# Fitting a minibinder to a Microbacterium recombinase

A proline at the start of a helix, its ring exposed beside a loop, was the landmark of this binding site. It belonged to the target, a resolvase/invertase-type recombinase catalytic domain-containing protein from Microbacterium, and the binder was a 94-residue helical miniprotein. Nothing was tested at the bench: all structures and effects on binding were computed predictions.

Target sequence: MTQTLGYTRALLSTDDAAEDAQALRNQGATRVFIDALEERPASRPELDACLGALQPGDVLLVTTAARLSHSVEHFVLTVTQLRRAGVSLRCLSEPALSTTSTAASPGDVLEALEGLRSRLAGLRTRRGLDAAAATGRRPGRPRVMTDDKVAIARELRGQRRSFVQIGRALGVSEAAVRRALNSPSDATATEAT

Starting binder sequence: SEEEDAGLSPEAREIVDEEAEKQMGLMEEYMARLYKRGERKIRRKGKELRETGDPEVEKQLKQNKEILPKYMEILAELFMWRLKNLLRALRRSL

Predicted starting complex, target first:
């Protein structure tokens, strides 16, 4: 007996994926697995459960490949895993990425993978903007190095961390760290002298 | 397959061969772009290691160097599977 299992995940902090899950049920998913928004996409327990429930001959249904995967690499690896397990993939928004039909040419698949890469890059940008708004900072604020981050950066520099290491720790560019730490006009302590 | 080719006219065989060559060319271009992106990531990580000396960056560099050829092999396998399915469907239509 062939079953169709749906999978989706929240893509942004305001997206609980409920509308997407309903679309999957409307398209024949007998069960829908839903992951919450993850800061790091390495832990997706509902995807793991969904993949574990799929049997040879079953179909995995997603509305779009971006709901299944956070990278083109993960998508390609997942499709290969499904194919080897005898499971078909149906992507409603990307017929070329679906394995329920063999009509799509290899070239069409490659173009759709480039489209996925672009969409995922856009989602990362949107998540960065939403994170900034959630911290109470207005969009377009000219300083990425807040006073708290500058204080932490100075402490890490005193521990002999490089500007690159500091930037990675604070989620800012090396250049932003250099500007903040090498800008005497912004140093309140220097004015006290 | 070779068995499926046995019933095709020379003209139909040429159509199948031309489609196969077209798709192989597209795949080669895509694979070359992906390989260059992977090499660029490795170069950037290598620069980061030289600047920081961070053992975690060194671990990531080694992982990237190991993963790139494996990812390229897996992608080629997926492409060949799709190509085989396309050519099978094309032969049936001829």
């Amino acid at each position: 007996m062939t079953q169709t299992l749906g999978y989706t995940r929240a893509l942004l902090s305001t997206d609980d994926a409920a509308e997407d899950a309903q679309a999957l049920r409307n398209q024949g998913a007998t069960r829908v697995f839903i992951d919450a928004l993850e800061e790091r996409p390495a832990s997706r327990p509902e995807l793991d459960a969904c993949l574990g429930a799929l049997q040879p001959g079953d179909v995995l249904l997603v509305t779009t490949a971006a709901r299944l995967s956070h990278s083109v690499e993960h998508f390609v690896l997942t499709v290969t895993q499904l194919r080897r397990a005898g499971v078909s993939l149906r992507c409603l928004s990307e017929p070329a990425l679906s394995t329920t039909s063999t009509a799509a040419s290899p070239g069409d698949v490659l173009e759709a993978l480039e489209g996925l890469r672009s969409r995922l890059a856009g989602l990362r940008t949107r998540r960065g903007l939403d994170a900034a708004a959630a911290t109470g900072r207005r969009p377009g604020r000219p300083r990425v190095m807040t006073d708290d981050k500058v204080a932490i950066a100075r402490e890490l520099r005193g521990q002999r961390r490089s500007f690159v290491q500091i930037g990675r720790a604070l989620g800012v560019s090396e250049a932003a760290v250099r500007r903040a730490l090498n800008s005497p006009s912004d140093a309140t302590a220097t004015e006290a002298t | 397959s070779e068995e499926e080719d046995a019933g095709l006219s020379p003209e139909a065989r040429e159509i199948v061969d031309e489609e196969a060559e077209k798709q192989m060319g597209l795949m080669e271009e895509y694979m070359a772009r992906l390989y260059k992106r992977g090499e660029r990531k490795i170069r950037r990580k290598g620069k980061e290691l030289r600047e920081t000396g961070d053992p975690e960056v060194e671990k990531q560099l080694k992982q990237n160097k190991e993963i790139l050829p494996k990812y390229m092999e897996i992608l080629a396998e997926l492409f060949m599977w799709r190509l085989k399915n396309l050519l099978r469907a094309l032969r049936r239509s001829l």

The binder's first helix reached target Pro106, Gly107, Leu110, Glu114 and Arg117. Its second helix spanned the surface between Pro106 and a neighbouring target helix, which carried Val76, Arg83 and Arg84. Each candidate made one change to the working design, meaning the best design up to that point, and was compared with it.

## The arginine edge and the binder's connecting loop

The first candidate, p.Glu77Tyr, replaced a binder glutamate that formed salt bridges with target Arg83 and Arg84. It underperformed in silico, and no reliable bound arrangement emerged. A bulky, neutral ring probably suited this positive edge less well than a carboxylate did.

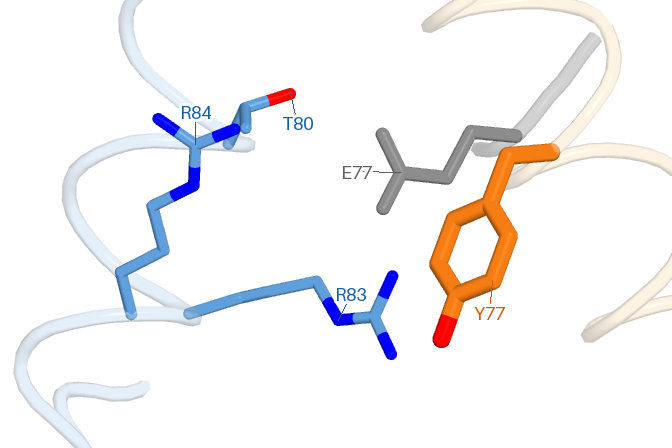
The change p.Glu77Tyr beside target Thr80, Arg83 and Arg84, with the old side chain in gray, the new one in orange and target residues in blue. Here and below, any dashes link polar atoms that lie close in one sampled model; a bond that most other predictions lack is treated as absent in the text.

In the loop between the binder's helices, p.Asp54Tyr altered a residue with no lasting target contact. This candidate underperformed the working design, and its placement was uncertain. The interface contacts did not explain the loss.

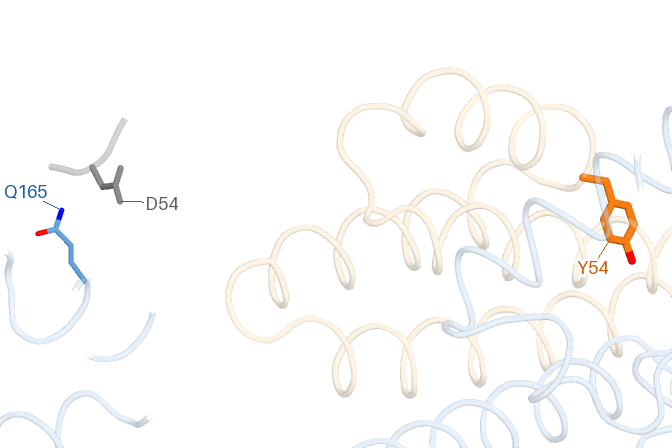
The change p.Asp54Tyr, overlaid on the earlier design's pose, with target Gln165.

## Aromatic side chains on either flank

Binder Tyr30 rested against target Leu110 and Glu114, and p.Tyr30Glu exchanged its ring for an acid. The result underperformed in silico, leaving no trustworthy contacts to inspect. Glutamate would plausibly have covered the leucine poorly and been repelled by Glu114.

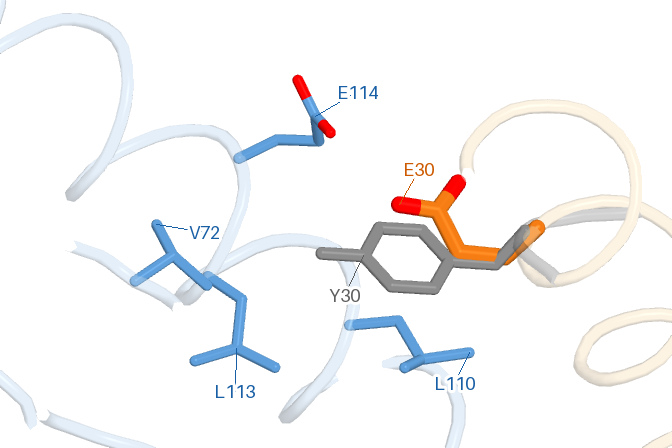
The change p.Tyr30Glu, overlaid on the earlier pose, with target Val72, Leu110, Leu113 and Glu114.

On the second helix, p.Trp81Gly removed an indole that lay against target Arg83 and Thr99. The candidate roughly matched the working design and was not kept. Glycine made no steady contact, the binder shifted, and its Glu77 lost the salt bridge to target Arg84. Those interactions seemed dispensable here, although the contacts did not show why losing them cost so little.

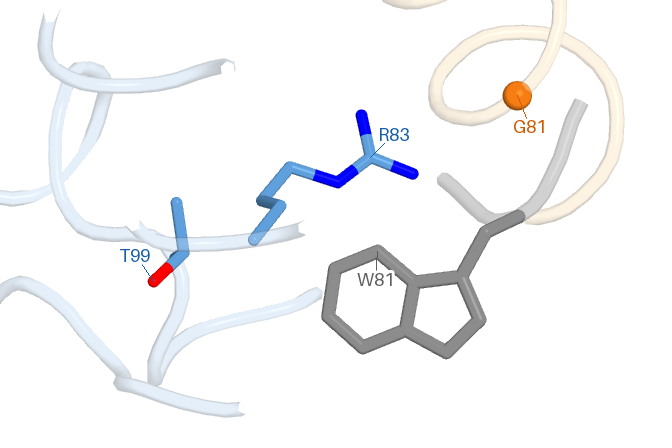
The change p.Trp81Gly beside target Arg83 and Thr99.

With p.Tyr30Gln, a neutral amide took the place of the ring facing target Leu110 and Glu114. This change underperformed, and the binder could not be placed with confidence. Since both glutamine and glutamate fell short, charge repulsion could not be the whole explanation. The likelier common cause was the loss of tyrosine's broad packing surface.

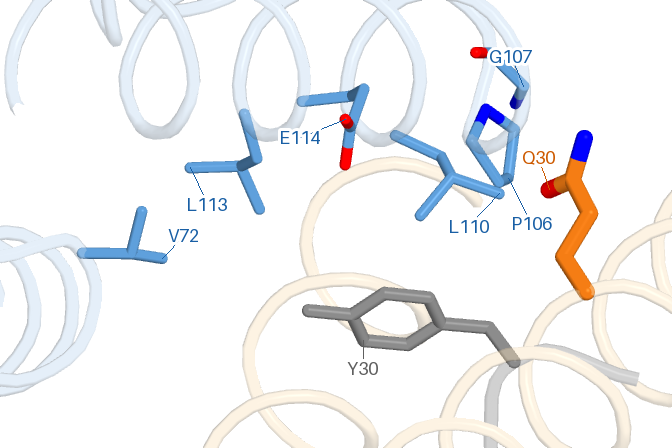
The change p.Tyr30Gln among target residues including Leu110, Leu113 and Glu114.

## Around the target proline and away from the contact face

The change p.Pro55Glu fell at the start of the binder's second helix, where the old residue had no regular partner on the target. It underperformed in silico and gave no dependable complex. Proline may have helped set the turn into the helix, but no contact accounted for the result.

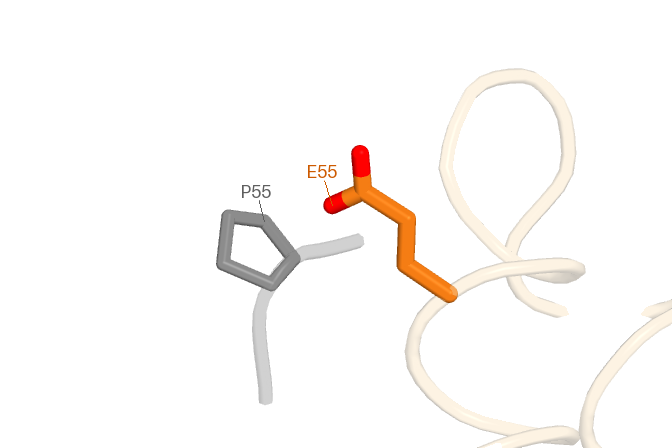
The change p.Pro55Glu, overlaid on the earlier pose, with no target residue near enough to draw.

Binder Gln23 leaned on target Pro106 and hydrogen-bonded to the backbone of Gly107. The candidate carrying p.Gln23Val underperformed, with its binding geometry unresolved. Valine's short hydrocarbon side chain could not supply that hydrogen bond, which was a likely cause.

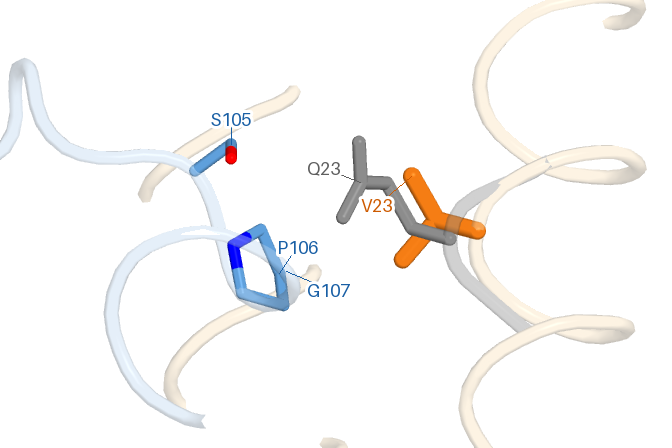
The change p.Gln23Val, overlaid on the earlier pose, with target Ser105, Pro106 and Gly107.

Next, p.Leu78Arg replaced a second-helix leucine that only grazed target Val76 and Val79. In silico, it underperformed the working design and yielded no credible placement. Light contact did not necessarily mean spare room: a long, charged side chain probably fitted badly beside these valines and near the positive target Arg83.

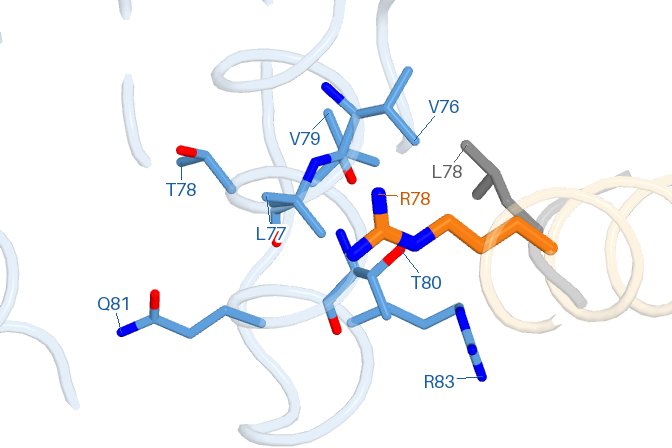
The change p.Leu78Arg, overlaid on the earlier pose, with target residues including Val76, Val79, Thr80 and Arg83.

The change p.Gln23Ile put a larger hydrophobe than valine where glutamine had met target Pro106 and Gly107. Isoleucine underperformed as well, and the complex remained uncertain. Extra nonpolar surface apparently could not stand in for the amide.

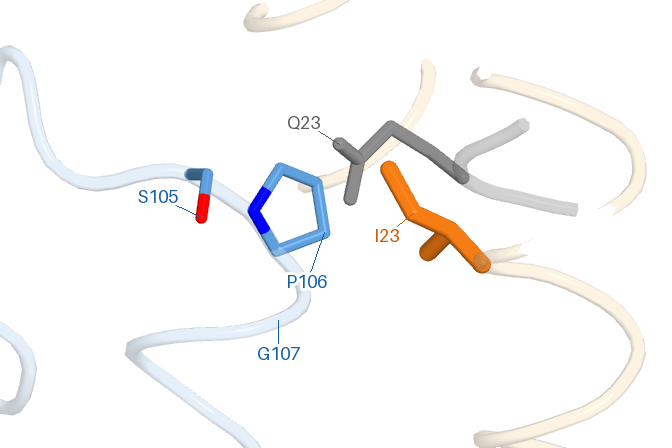
The change p.Gln23Ile beside target Ser105, Pro106 and Gly107.

In p.Gln23Ala, the same partner of target Pro106 and Gly107 was trimmed to a methyl group. This candidate underperformed in silico, again without a well-defined bound position. Alanine was small and unbranched, so crowding was unlikely to explain all three results at this position. What they shared was the loss of glutamine's reach and its hydrogen bond to the backbone.

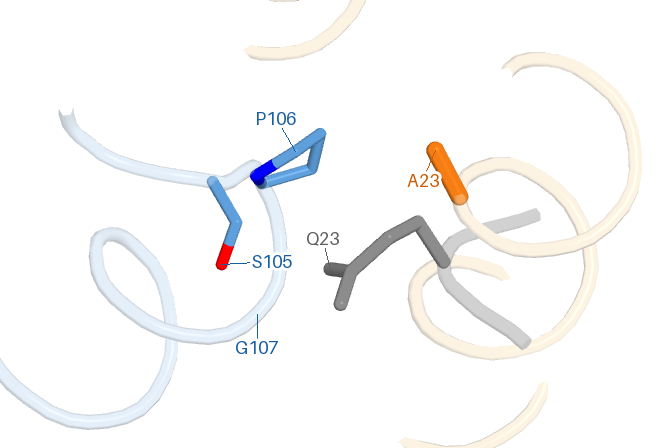
The change p.Gln23Ala beside target Ser105, Pro106 and Gly107.

At the end of the binder's first helix, p.Thr52Val swapped a hydroxyl for a methyl on a residue that made no consistent target contact. The candidate underperformed, and its position on the target was unsettled. As at binder positions 54 and 55, the contacts offered no explanation, though an effect on the turn between the helices was possible.

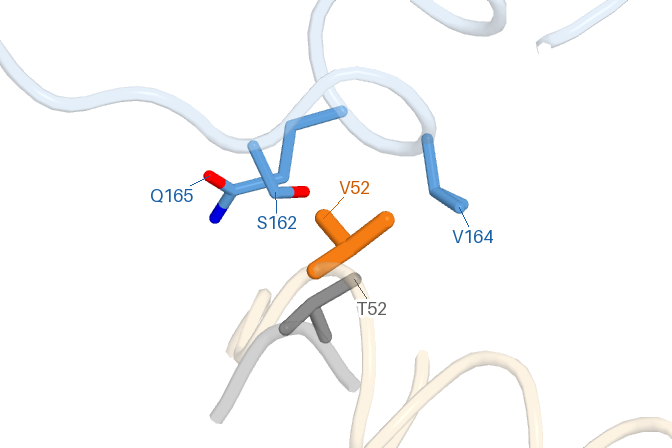
The change p.Thr52Val, overlaid on the earlier pose, with target Ser162, Val164 and Gln165.

## The two ends of the second helix's contact face

Binder Leu86 sat against target Ser105 and Pro106, where the loop entered the helix, and p.Leu86His put an imidazole there. It outperformed the starting design in silico by a large margin and became the working design. Histidine kept the same neighbours. Elsewhere, binder Tyr30 gained a hydrogen bond to target Glu114 and binder Leu78 settled against target Val79, while binder Arg82 lost touch with target Val109. A flat, polar ring may have suited the loop's exposed backbone better than leucine did, although the local contacts alone did not explain so large a gain.

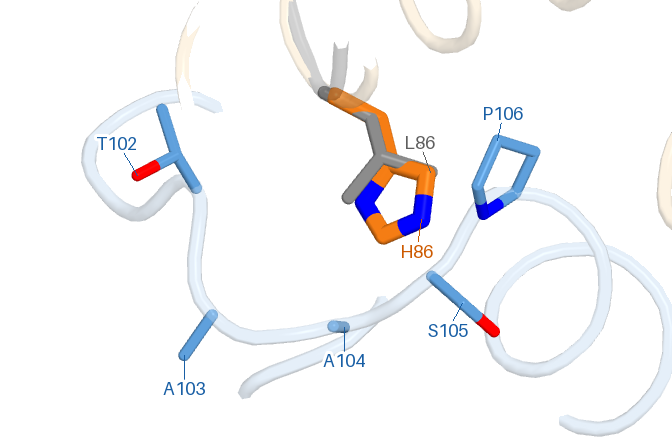
The change p.Leu86His beside target Thr102, Ala103, Ala104, Ser105 and Pro106.

At the opposite end, p.Tyr71Phe removed the hydroxyl from a ring touching target Glu73 and Val76. It performed on a par with the His86 working design, so tyrosine stayed. Phenylalanine held the same partners, suggesting that the hydroxyl added little. Binder Met27, Tyr30 and Phe79 picked up contacts with target Pro106, Leu113 and Val109, respectively, while binder Leu78 lost target Val79 and binder Phe79 lost target Pro106.

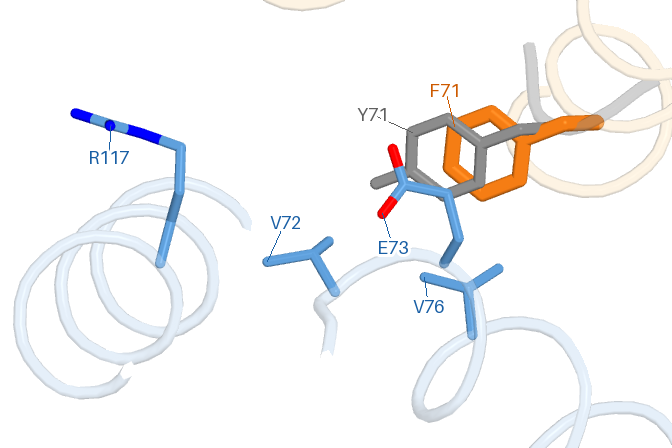
The change p.Tyr71Phe beside target Val72, Glu73, Val76 and Arg117.

## Along the helix that began at target Pro106

In the working design, binder Arg82 hydrogen-bonded to the backbone of target Ala96. The change p.Arg82Val, which made this side chain short and nonpolar, outperformed in silico and was carried forward alongside His86. Valine nestled against target Pro106 and Val109. Binder Met27 also reached Pro106, binder Phe79 reached Val109, and His86 gained a hydrogen bond to the backbone of target Ala103, though binder Leu78 parted from target Val79. A compact hydrophobe probably fitted this nonpolar patch well enough to outweigh the loss of arginine's hydrogen bond.

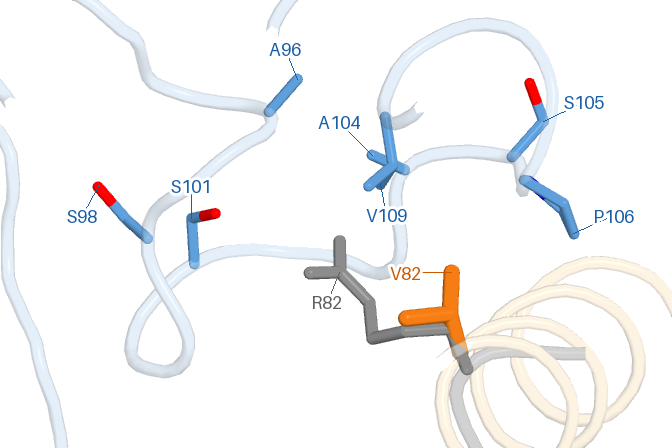
The change p.Arg82Val among target residues including Ala96, Ser98, Pro106 and Val109.

On the first helix, p.Arg33Lys exchanged one positive residue for another at a position with no persistent target contact. The candidate came out about level with the working design and was set aside. Lysine found no steady partner either, consistent with a conservative change outside the contact face.

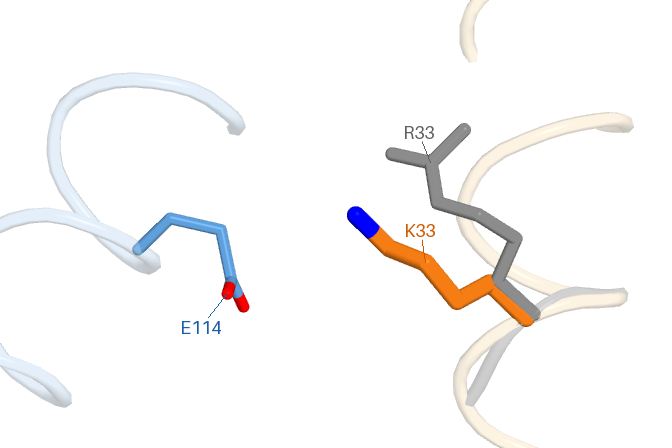
The change p.Arg33Lys with target Glu114.

Binder Phe79 covered target Pro106, Val109 and Leu110, and p.Phe79Ile replaced its ring with a branched aliphatic group. In silico the two designs were comparable, and phenylalanine was retained. Isoleucine touched the same residues, while binder Leu78 regained target Val79. Hydrophobic coverage seemed to matter more here than aromaticity.

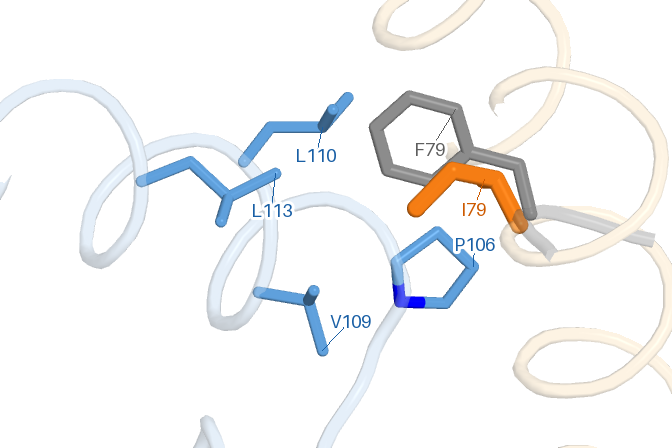
The change p.Phe79Ile beside target Pro106, Val109, Leu110 and Leu113.

## The interface as a whole

The best design overall was p.Arg82Val+p.Leu86His. It far outperformed the starting design in silico, and its interface was predicted with confidence.

Final binder sequence: SEEEDAGLSPEAREIVDEEAEKQMGLMEEYMARLYKRGERKIRRKGKELRETGDPEVEKQLKQNKEILPKYMEILAELFMWVLKNHLRALRRSL

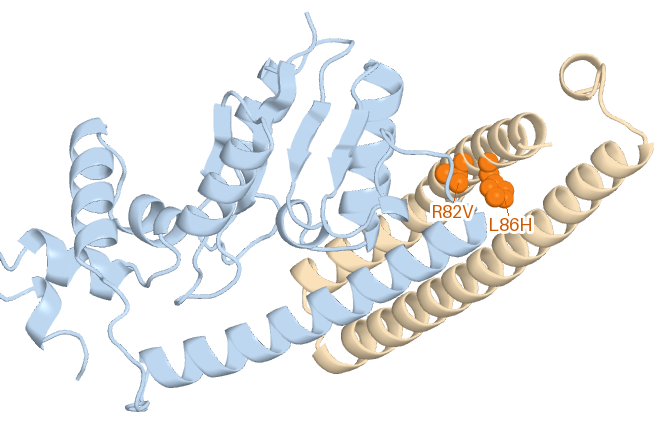
The final complex, with the target in pale blue, the binder in pale orange and the side chains changed by p.Arg82Val+p.Leu86His as orange spheres.

The predictions favored a nonpolar cover over target Pro106, Val109 and Leu110, supplied by binder Met27, Phe79, Val82 and Leu83. Position 82 did better with valine than with arginine, and position 79 accepted either phenylalanine or isoleucine. Around that patch, they favored side chains able both to pack and to hydrogen-bond: Gln23 for the backbone of target Gly107, His86 for the loop at target Ala103, and Tyr30 for target Leu110 and Glu114.

Against the neighbouring target helix, the favored binder had an aromatic ring at position 71, leucine at 78 and an acid at 77 facing the arginines. Binder Ile74 and Leu75 added packing there but, like Met27 and Leu83, were never varied. Trp81 appeared to matter less than its size suggested.

For predicted binding, the changes to avoid were replacing the amide at binder position 23 with a hydrocarbon, trading the ring at 30 for a flexible polar chain, swapping the acid at 77 for tyrosine, and putting arginine at 78. The predictions also favored keeping Thr52, Asp54 and Pro55 around the binder's turn, even though none of them steadily touched the target.